# Fitting an antibody Fv to a bacterial thioredoxin

A lysine at the end of a strand stands out on this face of the target, a thioredoxin family protein from the Bacillus cereus group. The starting Fv surrounds it with heavy-chain aspartates, while the light chain rests against a nearby helix. Every structure and binding outcome here is a prediction, with no measurement behind it.

Target sequence: MIQIIDFYRDGCEPCNKLSVELDKVKEAYGDKVVIDKINAETHPDIAAAHGIMGVPVIKMYVGEEVVYQGKGYHPYELLEAKIEENL

Starting Fv: VH: EVQLVESGGGLVQPGGSLRLSCAASGFTLSDYYMHWVRQAPGKGLEWVAYIDADLGTISYADSVKGRFTISADTSKNTAYLQMNSLRAEDTAVYYCARDGGYDDDYGDYNPGHYFAYWGQGTLVTVSS VL: DIQMTQSPSSLSASVGDRVTITCRASQSVGSLLAWYQQKPGKAPKLLIYSASTLQSGVPSRFSGSRSGTDFTLTISSLQPEDFATYYCQQSISTPFTFGQGTKVEIK

Predicted structure:
């Protein structure tokens, strides 16, 4: 089971585009993937603890291990590739 | 204006070490993925490593893993490639490159790790 | 690793010719493919990213297309400044691999 954390802010167009792609991930992978979203503006201490300096940022976990992290918009095919590498 | 300037290349014996520097200007280095790409004389391009100094994410090509270390000093806006245990096959021009950034016209960021900006390159020659 | 197979390895063409260079990925890379131009003694220059998006400042005679894992760079009317070596590069997963290059020479 892979946990994905999506760090975003309101008014962020690439964040909105990424959210659409993450919806596709949830539909395709169901219970294999859990997606949590953290608003970095309203939770600046959580963002800082994760080293988040800008948005959007994706972090993928297997258990407590970060298996992938990346900045910016990710099209579905990129997200799928990273998920498949860690299933 | 985005600029990348490599330095630190030269002649070194097999088994030796060199440190390459990539001084960046016109952007904040930690906002982007910084890459090293090399080209052996008369050969094609080979990706070597990247760093995201912001997230602390690092990756290496298998051919250099365990021998090369990529790093960044954000206070100097500079990336580095420490090359140890050098071999003849490491002889190449080493480029630093920044991945694609935002397109101001549309606000799109493409995460595809394409290399929009390159330095001039620095030659590393590993020879007895 | 994802292997990028470029063809042809070289070609000779005249000014005004339509030139087509292909690149095949050994597995899906989506649209995460870039094309570069390199002249002797110079760094590569980005032409196309995301398979078909023209980089700012690149002439419109350059275009890119995708069909599955096959990618094409087209120069619609070759100009004297276009004689160079061209590389494709996938960017979906590390190691970010390049094709072996295609040298375009004057006939």
């Amino acid at each position: 089971m892979i946990q994905i954390i999506d760090f975003y802010r309101d008014g962020c167009e690439p964040c909105n585009k990424l959210s659409v792609e993450l919806d596709k991930v949830k539909e395709a992978y169901g219970d294999k993937v859990v997606i949590d979203k953290i608003n970095a503006e309203t939770h600046p201490d959580i963002a800082a603890a994760h080293g988040i300096m800008g948005v959007p940022v994706i972090k993928m976990y297997v258990g407590e291990e970060v298996v992938y992290q990346g900045k910016g918009y990710h099209p579905y095919e990129l997200l799928e590739a990273k998920i498949e590498e860690n299933l | 204006e985005v600029q990348l300037v490599e330095s630190g290349g030269g002649l070194v014996q097999p088994g030796g070490s060199l440190r390459l520097s990539c001084a960046a200007s016109g952007f904040t280095l930690s906002d982007y993925y910084m890459h090293w790409v090399r080209q052996a004389p008369g050969k094609g391009l080979e990706w070597v490593a990247y760093i995201d100094a912001d997230l602390g994410t690092i990756s290496y090509a298998d051919s250099v893993k365990g021998r090369f270390t990529i790093s960044a000093d954000t206070s100097k806006n500079t990336a580095y490639l420490q090359m140890n245990s050098l071999r003849a096959e490491d002889t190449a021009v080493y480029y630093c490159a920044r991945d694609g950034g935002y397109d101001d016209d549309y606000g799109d960021y493409n995460p595809g790790h394409y290399f929009a900006y390159w330095g001039q390159g620095t030659l590393v020659t590993v020879s007895s | 690793d994802i292997q990028m197979t470029q063809s042809p390895s070289s070609l000779s063409a005249s000014v005004g010719d339509r030139v087509t260079i292909t690149c095949r990925a050994s597995q899906s890379v989506g649209s995460l493919l870039a094309w570069y131009q390199q002249k002797p003694g110079k760094a590569p220059k980005l032409l196309i990213y995301s398979a078909s998006t023209l980089q700012s400042g690149v002439p419109s005679r350059f275009s890119g297309s995708r069909s599955g894992t096959d990618f094409t760079l087209t120069i619609s009317s070759l100009q004297p400044e276009d004689f160079a070596t061209y590389y494709c590069q996938q960017s979906i997963s590390t190691p970010f691999t390049f094709g072996q290059g295609t040298k375009v020479e004057i006939k």

Numbering is sequential along each chain. The lysine is target Lys71, salt-bridged to heavy-chain Asp52 and Asp54. Each mutant is compared with the template, the best design so far.

## Heavy-chain G107F

G107F in CDR-H3 is predicted to impair binding. The glycine only grazes target Pro14, and the mutant cannot be placed reliably. The ring may crowd the site or restrict the loop.

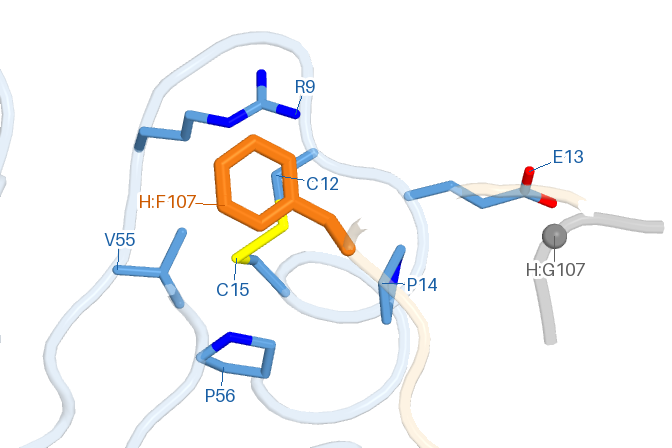
Heavy-chain G107F laid onto the template's pose near target Cys12, Pro14 and Cys15, with the old residue gray, the new orange and the target blue. Only one of the repeated predictions is pictured each time, with dashes for its possible hydrogen bonds; the text goes by what most predictions agree on, which may be fewer bonds.

## Heavy-chain D105W

The calculation disfavors D105W. This CDR-H3 aspartate has no lasting target contact, and the tryptophan mutant finds no dependable pose, so contacts cannot explain the loss.

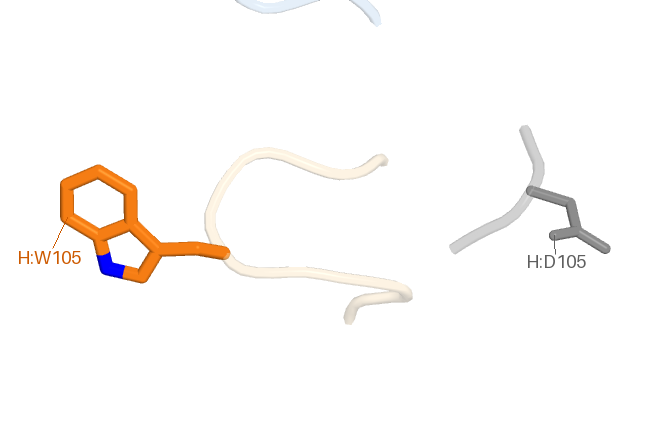
Heavy-chain D105W laid onto the template's pose, with no target residue close enough to draw.

## Heavy-chain P111V/light-chain G30N

P111V/G30N is predicted to bind more weakly. The CDR-H3 proline lies against target Tyr73, His74 and Leu78, while the CDR-L1 glycine brushes target Glu77. The mutant's placement is uncertain. Losing a rigid, well-packed ring is a plausible cost, but either mutation could be responsible.

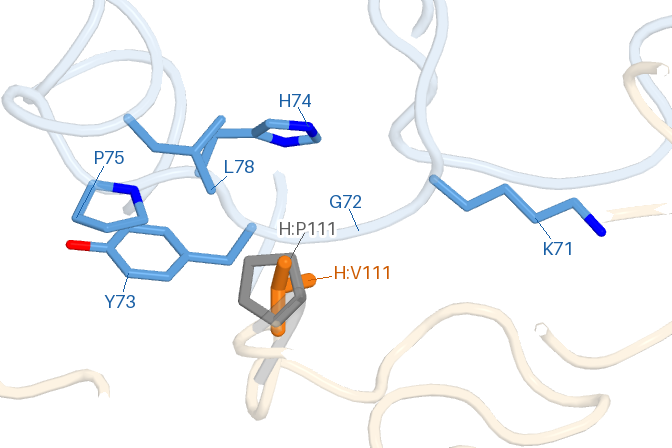
Heavy-chain P111V beside target Tyr73, His74 and Leu78.

## Heavy-chain D108N

With D108N in CDR-H3, predicted binding is weaker. The aspartate just reaches target Lys17, so the neutral amide may forfeit an electrostatic attraction, though no convincing complex emerges to confirm it.

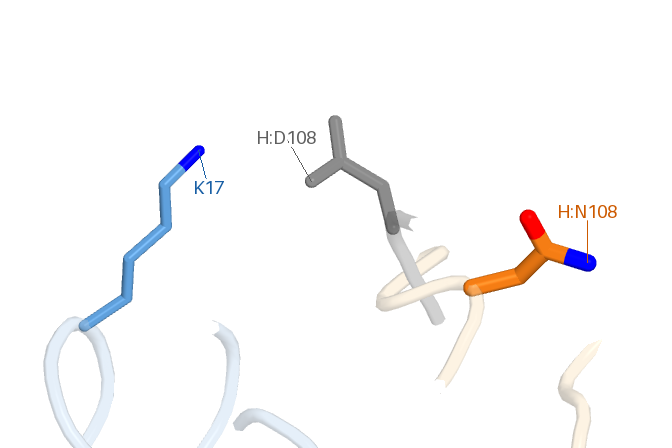
Heavy-chain D108N near target Lys17.

## Heavy-chain G112N/light-chain G30A

G112N/G30A is predicted to be damaging. The CDR-H3 glycine makes no steady contact, the light-chain glycine skims target Glu77, and the mutant has no trustworthy pose. Either loop may need glycine's backbone freedom.

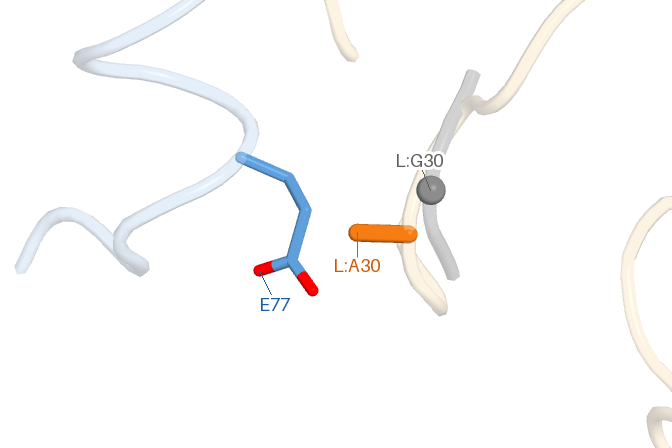
Light-chain G30A near target Glu77.

## Heavy-chain F115L/light-chain L32F

F115L/L32F is predicted to bind far more tightly and replaces the starting Fv as the template. In CDR-L1, Leu32 touches target Leu78, whereas Phe32 covers both Pro75 and Leu78, a nonpolar patch suited to a broad ring. Heavy-chain position 115 has no steady target contact with either side chain, but it could influence CDR-H3, so the credit belongs to the pair.

Elsewhere, heavy-chain Thr57, Tyr106 and Asp108 gain packing against target Gln69, Tyr73 and Pro14, respectively. Target Lys71 loses its hydrogen bonds with heavy-chain Ser30 and Tyr33 and its salt bridge to Asp54.

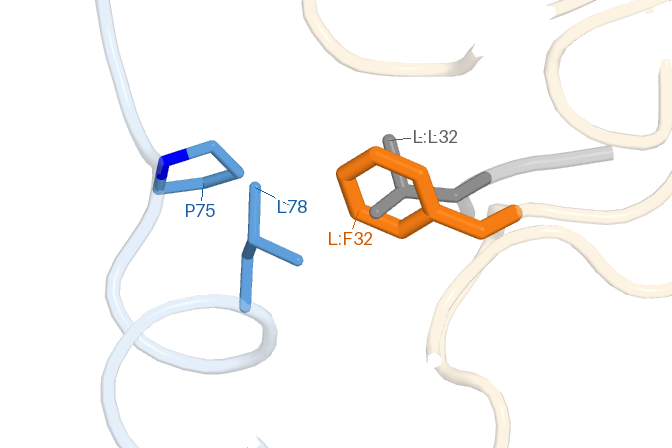
Light-chain L32F with target Pro75 and Leu78.

## Heavy-chain T57V/Y109A

Predicted binding is much weaker for T57V/Y109A. In CDR-H2, valine keeps threonine's packing against target Gln69 but cannot make its hydrogen bond. In CDR-H3, Tyr109 rests on target Lys71, whereas alanine scarcely reaches Tyr73. Heavy-chain Tyr33 and Tyr106 also lose their packing, although the Asp54 salt bridge returns. Removing the ring may be costly, but this pair does not separate the causes.

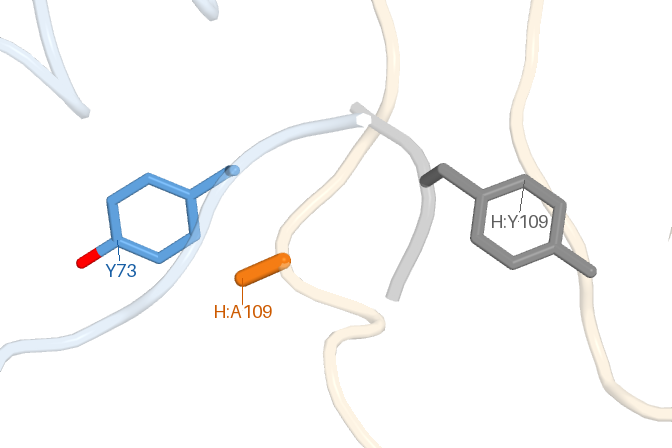
Heavy-chain Y109A near target Tyr73, with the template laid onto the new pose.

## Heavy-chain G107F on the F115L/L32F template

On this template, G107F is disfavored by the calculation. Where glycine brushes target Pro14, phenylalanine now lies against target Gly54, Lys71 and Gly72 and makes a main-chain hydrogen bond with target Val55. Heavy-chain Asp54 regains its salt bridge, but heavy-chain Tyr106 comes off target Tyr73. The new contacts apparently do not repay the disturbance to the loop.

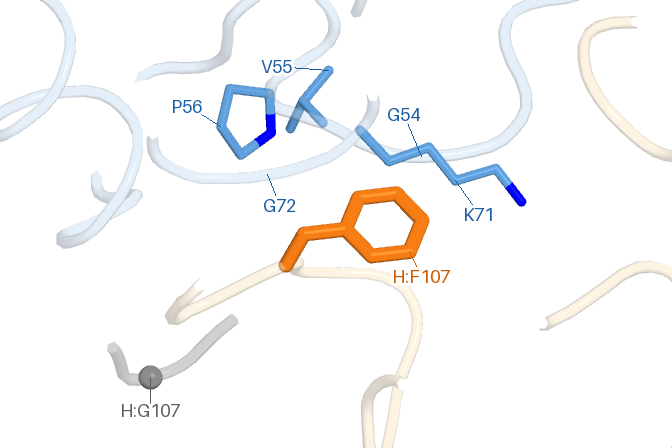
Heavy-chain G107F among target Gly54, Val55, Lys71 and Gly72, with the template laid onto the new pose.

## Heavy-chain Y33L/light-chain I92S

Y33L/I92S is predicted to impair binding severely. The CDR-H1 tyrosine leans on target Lys71, while the CDR-L3 isoleucine contacts target Ala81 and makes a backbone hydrogen bond to Lys82. The mutant settles into no reliable pose. Shrinking both side chains probably removes support from strand and helix at once.

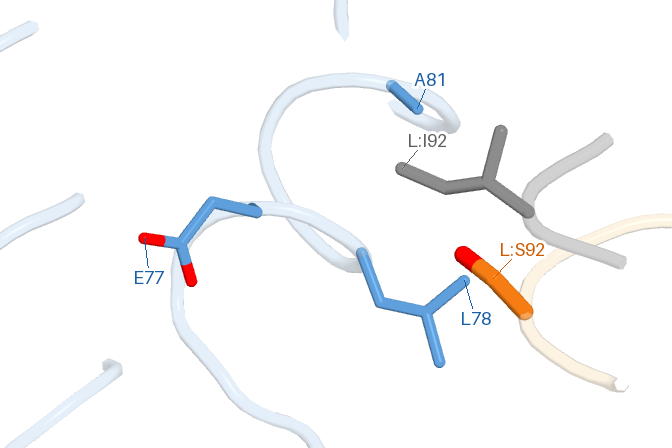
Light-chain I92S beside target Glu77, Leu78 and Ala81.

## Heavy-chain L55V

L55V in CDR-H2 is predicted to be advantageous and is carried forward. Leucine contacts target Val57 and Gly70, with a backbone hydrogen bond to Gln69. With valine the pose shifts, and the side chain sits on target Val66 and Gln69.

Heavy-chain Asp54 gains a hydrogen bond to target Gln69, while heavy-chain Thr57 trades its own for packing against target Val67. Heavy-chain Pro111 picks up target His74. Target Lys71 loses its salt bridge to heavy-chain Asp52 and its packing with Tyr33. The shorter side chain seems to let the loop seat better along the strand.

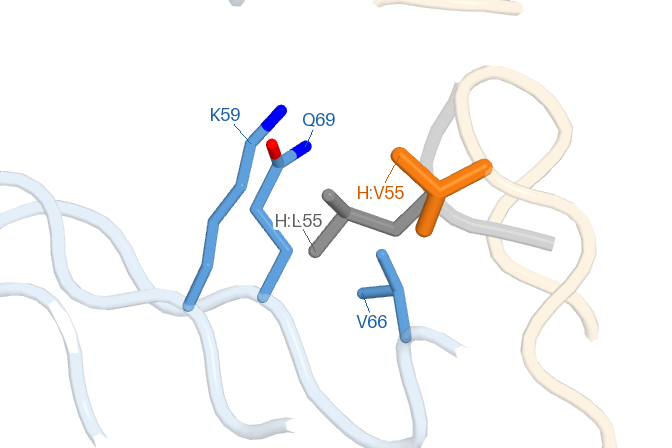
Heavy-chain L55V with target Lys59, Val66 and Gln69, the previous template laid onto the new pose.

## Heavy-chain Y50S

The calculation strongly disfavors Y50S. This CDR-H2 tyrosine makes only glancing contact with target Lys82 and Glu85, and serine makes none that lasts. Light-chain Thr94 also loses its packing against Glu85. These changes seem small for the penalty, so the ring may help brace the neighboring loops.

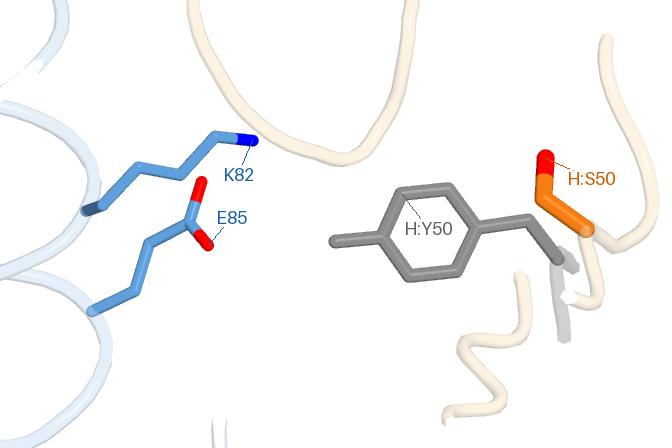
Heavy-chain Y50S near target Lys82 and Glu85.

## Heavy-chain T57V

Alone, T57V is predicted to improve binding, and it joins the template. Threonine contacts target Val67, whereas valine spans Val66, Val67 and Tyr68. Light-chain Ser93 also gains a hydrogen bond to target Glu85.

Since the pose shift, the threonine no longer hydrogen-bonds to target Gln69, so swapping its hydroxyl for a methyl plausibly adds packing at little cost. T57V/Y109A was made while that bond still existed, so we cannot assign its loss to Y109A alone.

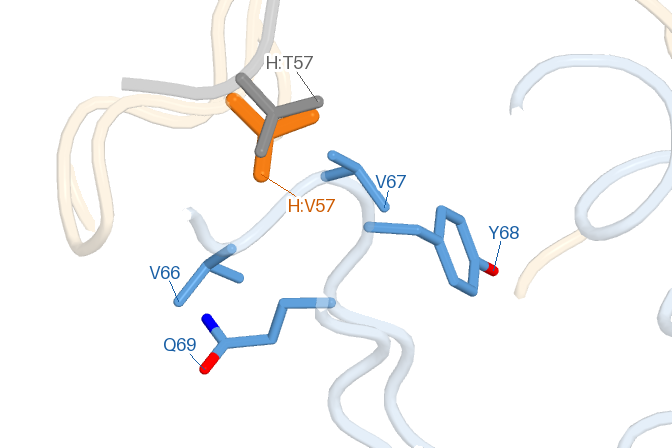
Heavy-chain T57V against target Val66, Val67, Tyr68 and Gln69.

## Light-chain G30R

G30R is predicted to bind far more weakly. Glycine hardly meets target Glu77, while arginine packs against it and forms a salt bridge, and heavy-chain His113 gains a hydrogen bond to target Lys82. However, heavy-chain Tyr106 loses both its packing and its hydrogen bond with target Tyr73, and light-chain Ser93 releases target Glu85. The charge pair appears to come at the expense of the wider fit.

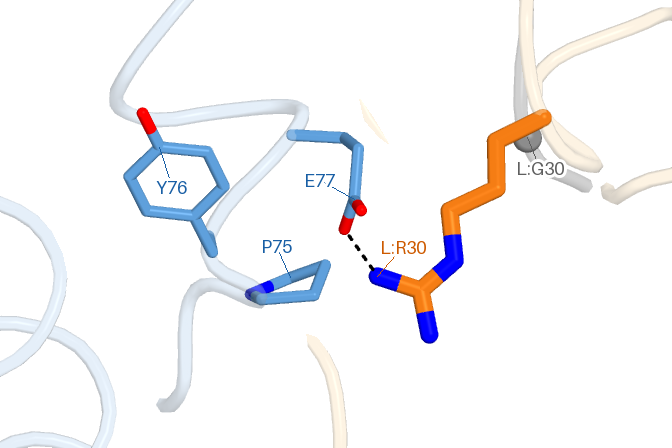
Light-chain G30R beside target Pro75, Tyr76 and Glu77.

## Heavy-chain V55T

V55T is predicted to be damaging. Threonine touches target Val66 and Gln69 just as valine does, but heavy-chain Asp52 loses its hydrogen bond to Gln69. With shape nearly conserved, the likely cost is a hydroxyl in a partly nonpolar contact.

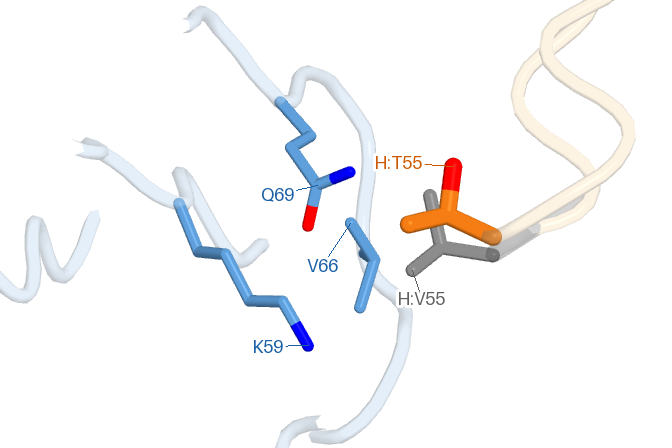
Heavy-chain V55T with target Lys59, Val66 and Gln69.

## Light-chain G30Y

Predicted binding is weaker with G30Y. The ring rests on target Glu77, which glycine only brushes, and heavy-chain Tyr50 and Tyr102 gain contacts with target Lys82 and Lys71, respectively. But heavy-chain Tyr106 leaves target Tyr73 for target Val55, and heavy-chain Pro111 loses target His74. As with arginine, bulk here seems to unseat CDR-H3.

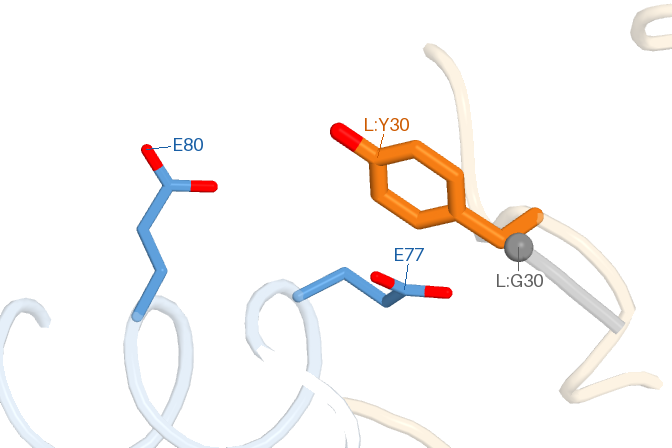
Light-chain G30Y near target Glu77 and Glu80.

## Heavy-chain L55V/T57V/F115L with light-chain L32F

The best design carries these four mutations. It has a confidently modelled interface and is predicted to bind far more tightly than the starting Fv.

Its sequence: VH: EVQLVESGGGLVQPGGSLRLSCAASGFTLSDYYMHWVRQAPGKGLEWVAYIDADVGVISYADSVKGRFTISADTSKNTAYLQMNSLRAEDTAVYYCARDGGYDDDYGDYNPGHYLAYWGQGTLVTVSS VL: DIQMTQSPSSLSASVGDRVTITCRASQSVGSFLAWYQQKPGKAPKLLIYSASTLQSGVPSRFSGSRSGTDFTLTISSLQPEDFATYYCQQSISTPFTFGQGTKVEIK

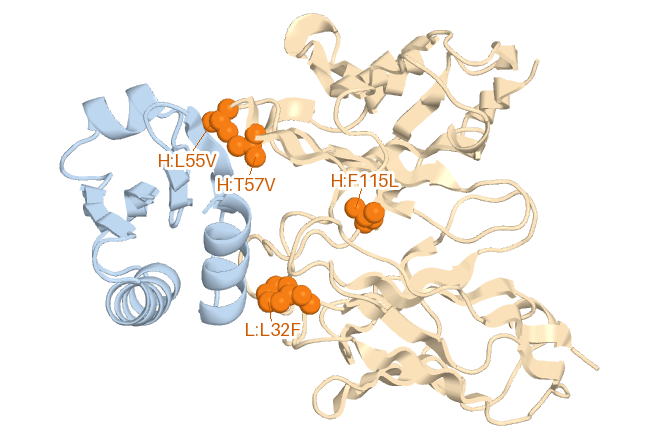
The whole complex, with the target pale blue, the Fv pale orange and the mutated side chains as orange spheres.

Along the target strand from Val66 to Gln69, the predictions favor compact nonpolar side chains at heavy-chain positions 55 and 57, with heavy-chain Tyr33, Asp52 and Asp54 hydrogen-bonding to target Gln69. Across the following loop, they favor keeping heavy-chain Tyr109 on target Lys71, heavy-chain Tyr106 and Asp108 on the target Tyr73 backbone, and heavy-chain Pro111 on target His74 and Leu78.

Around the helix, the favored design covers target Pro75, Leu78 and Ala81 with light-chain Phe32 and Ile92, although Phe32 was introduced only alongside heavy-chain F115L. Small polar light-chain residues serve the acidic edges: Ser28 bonds to target Glu77, and Ser93 and Thr94 to target Glu85.

The predictions argue against bulk at light-chain Gly30 or heavy-chain Gly107, against trimming heavy-chain Tyr50, and against the tested replacements of heavy-chain Asp105 and Asp108. They do not reward an added salt bridge when the surrounding fit suffers: every mutant seen to pull heavy-chain Tyr106 off target Tyr73 is disfavored.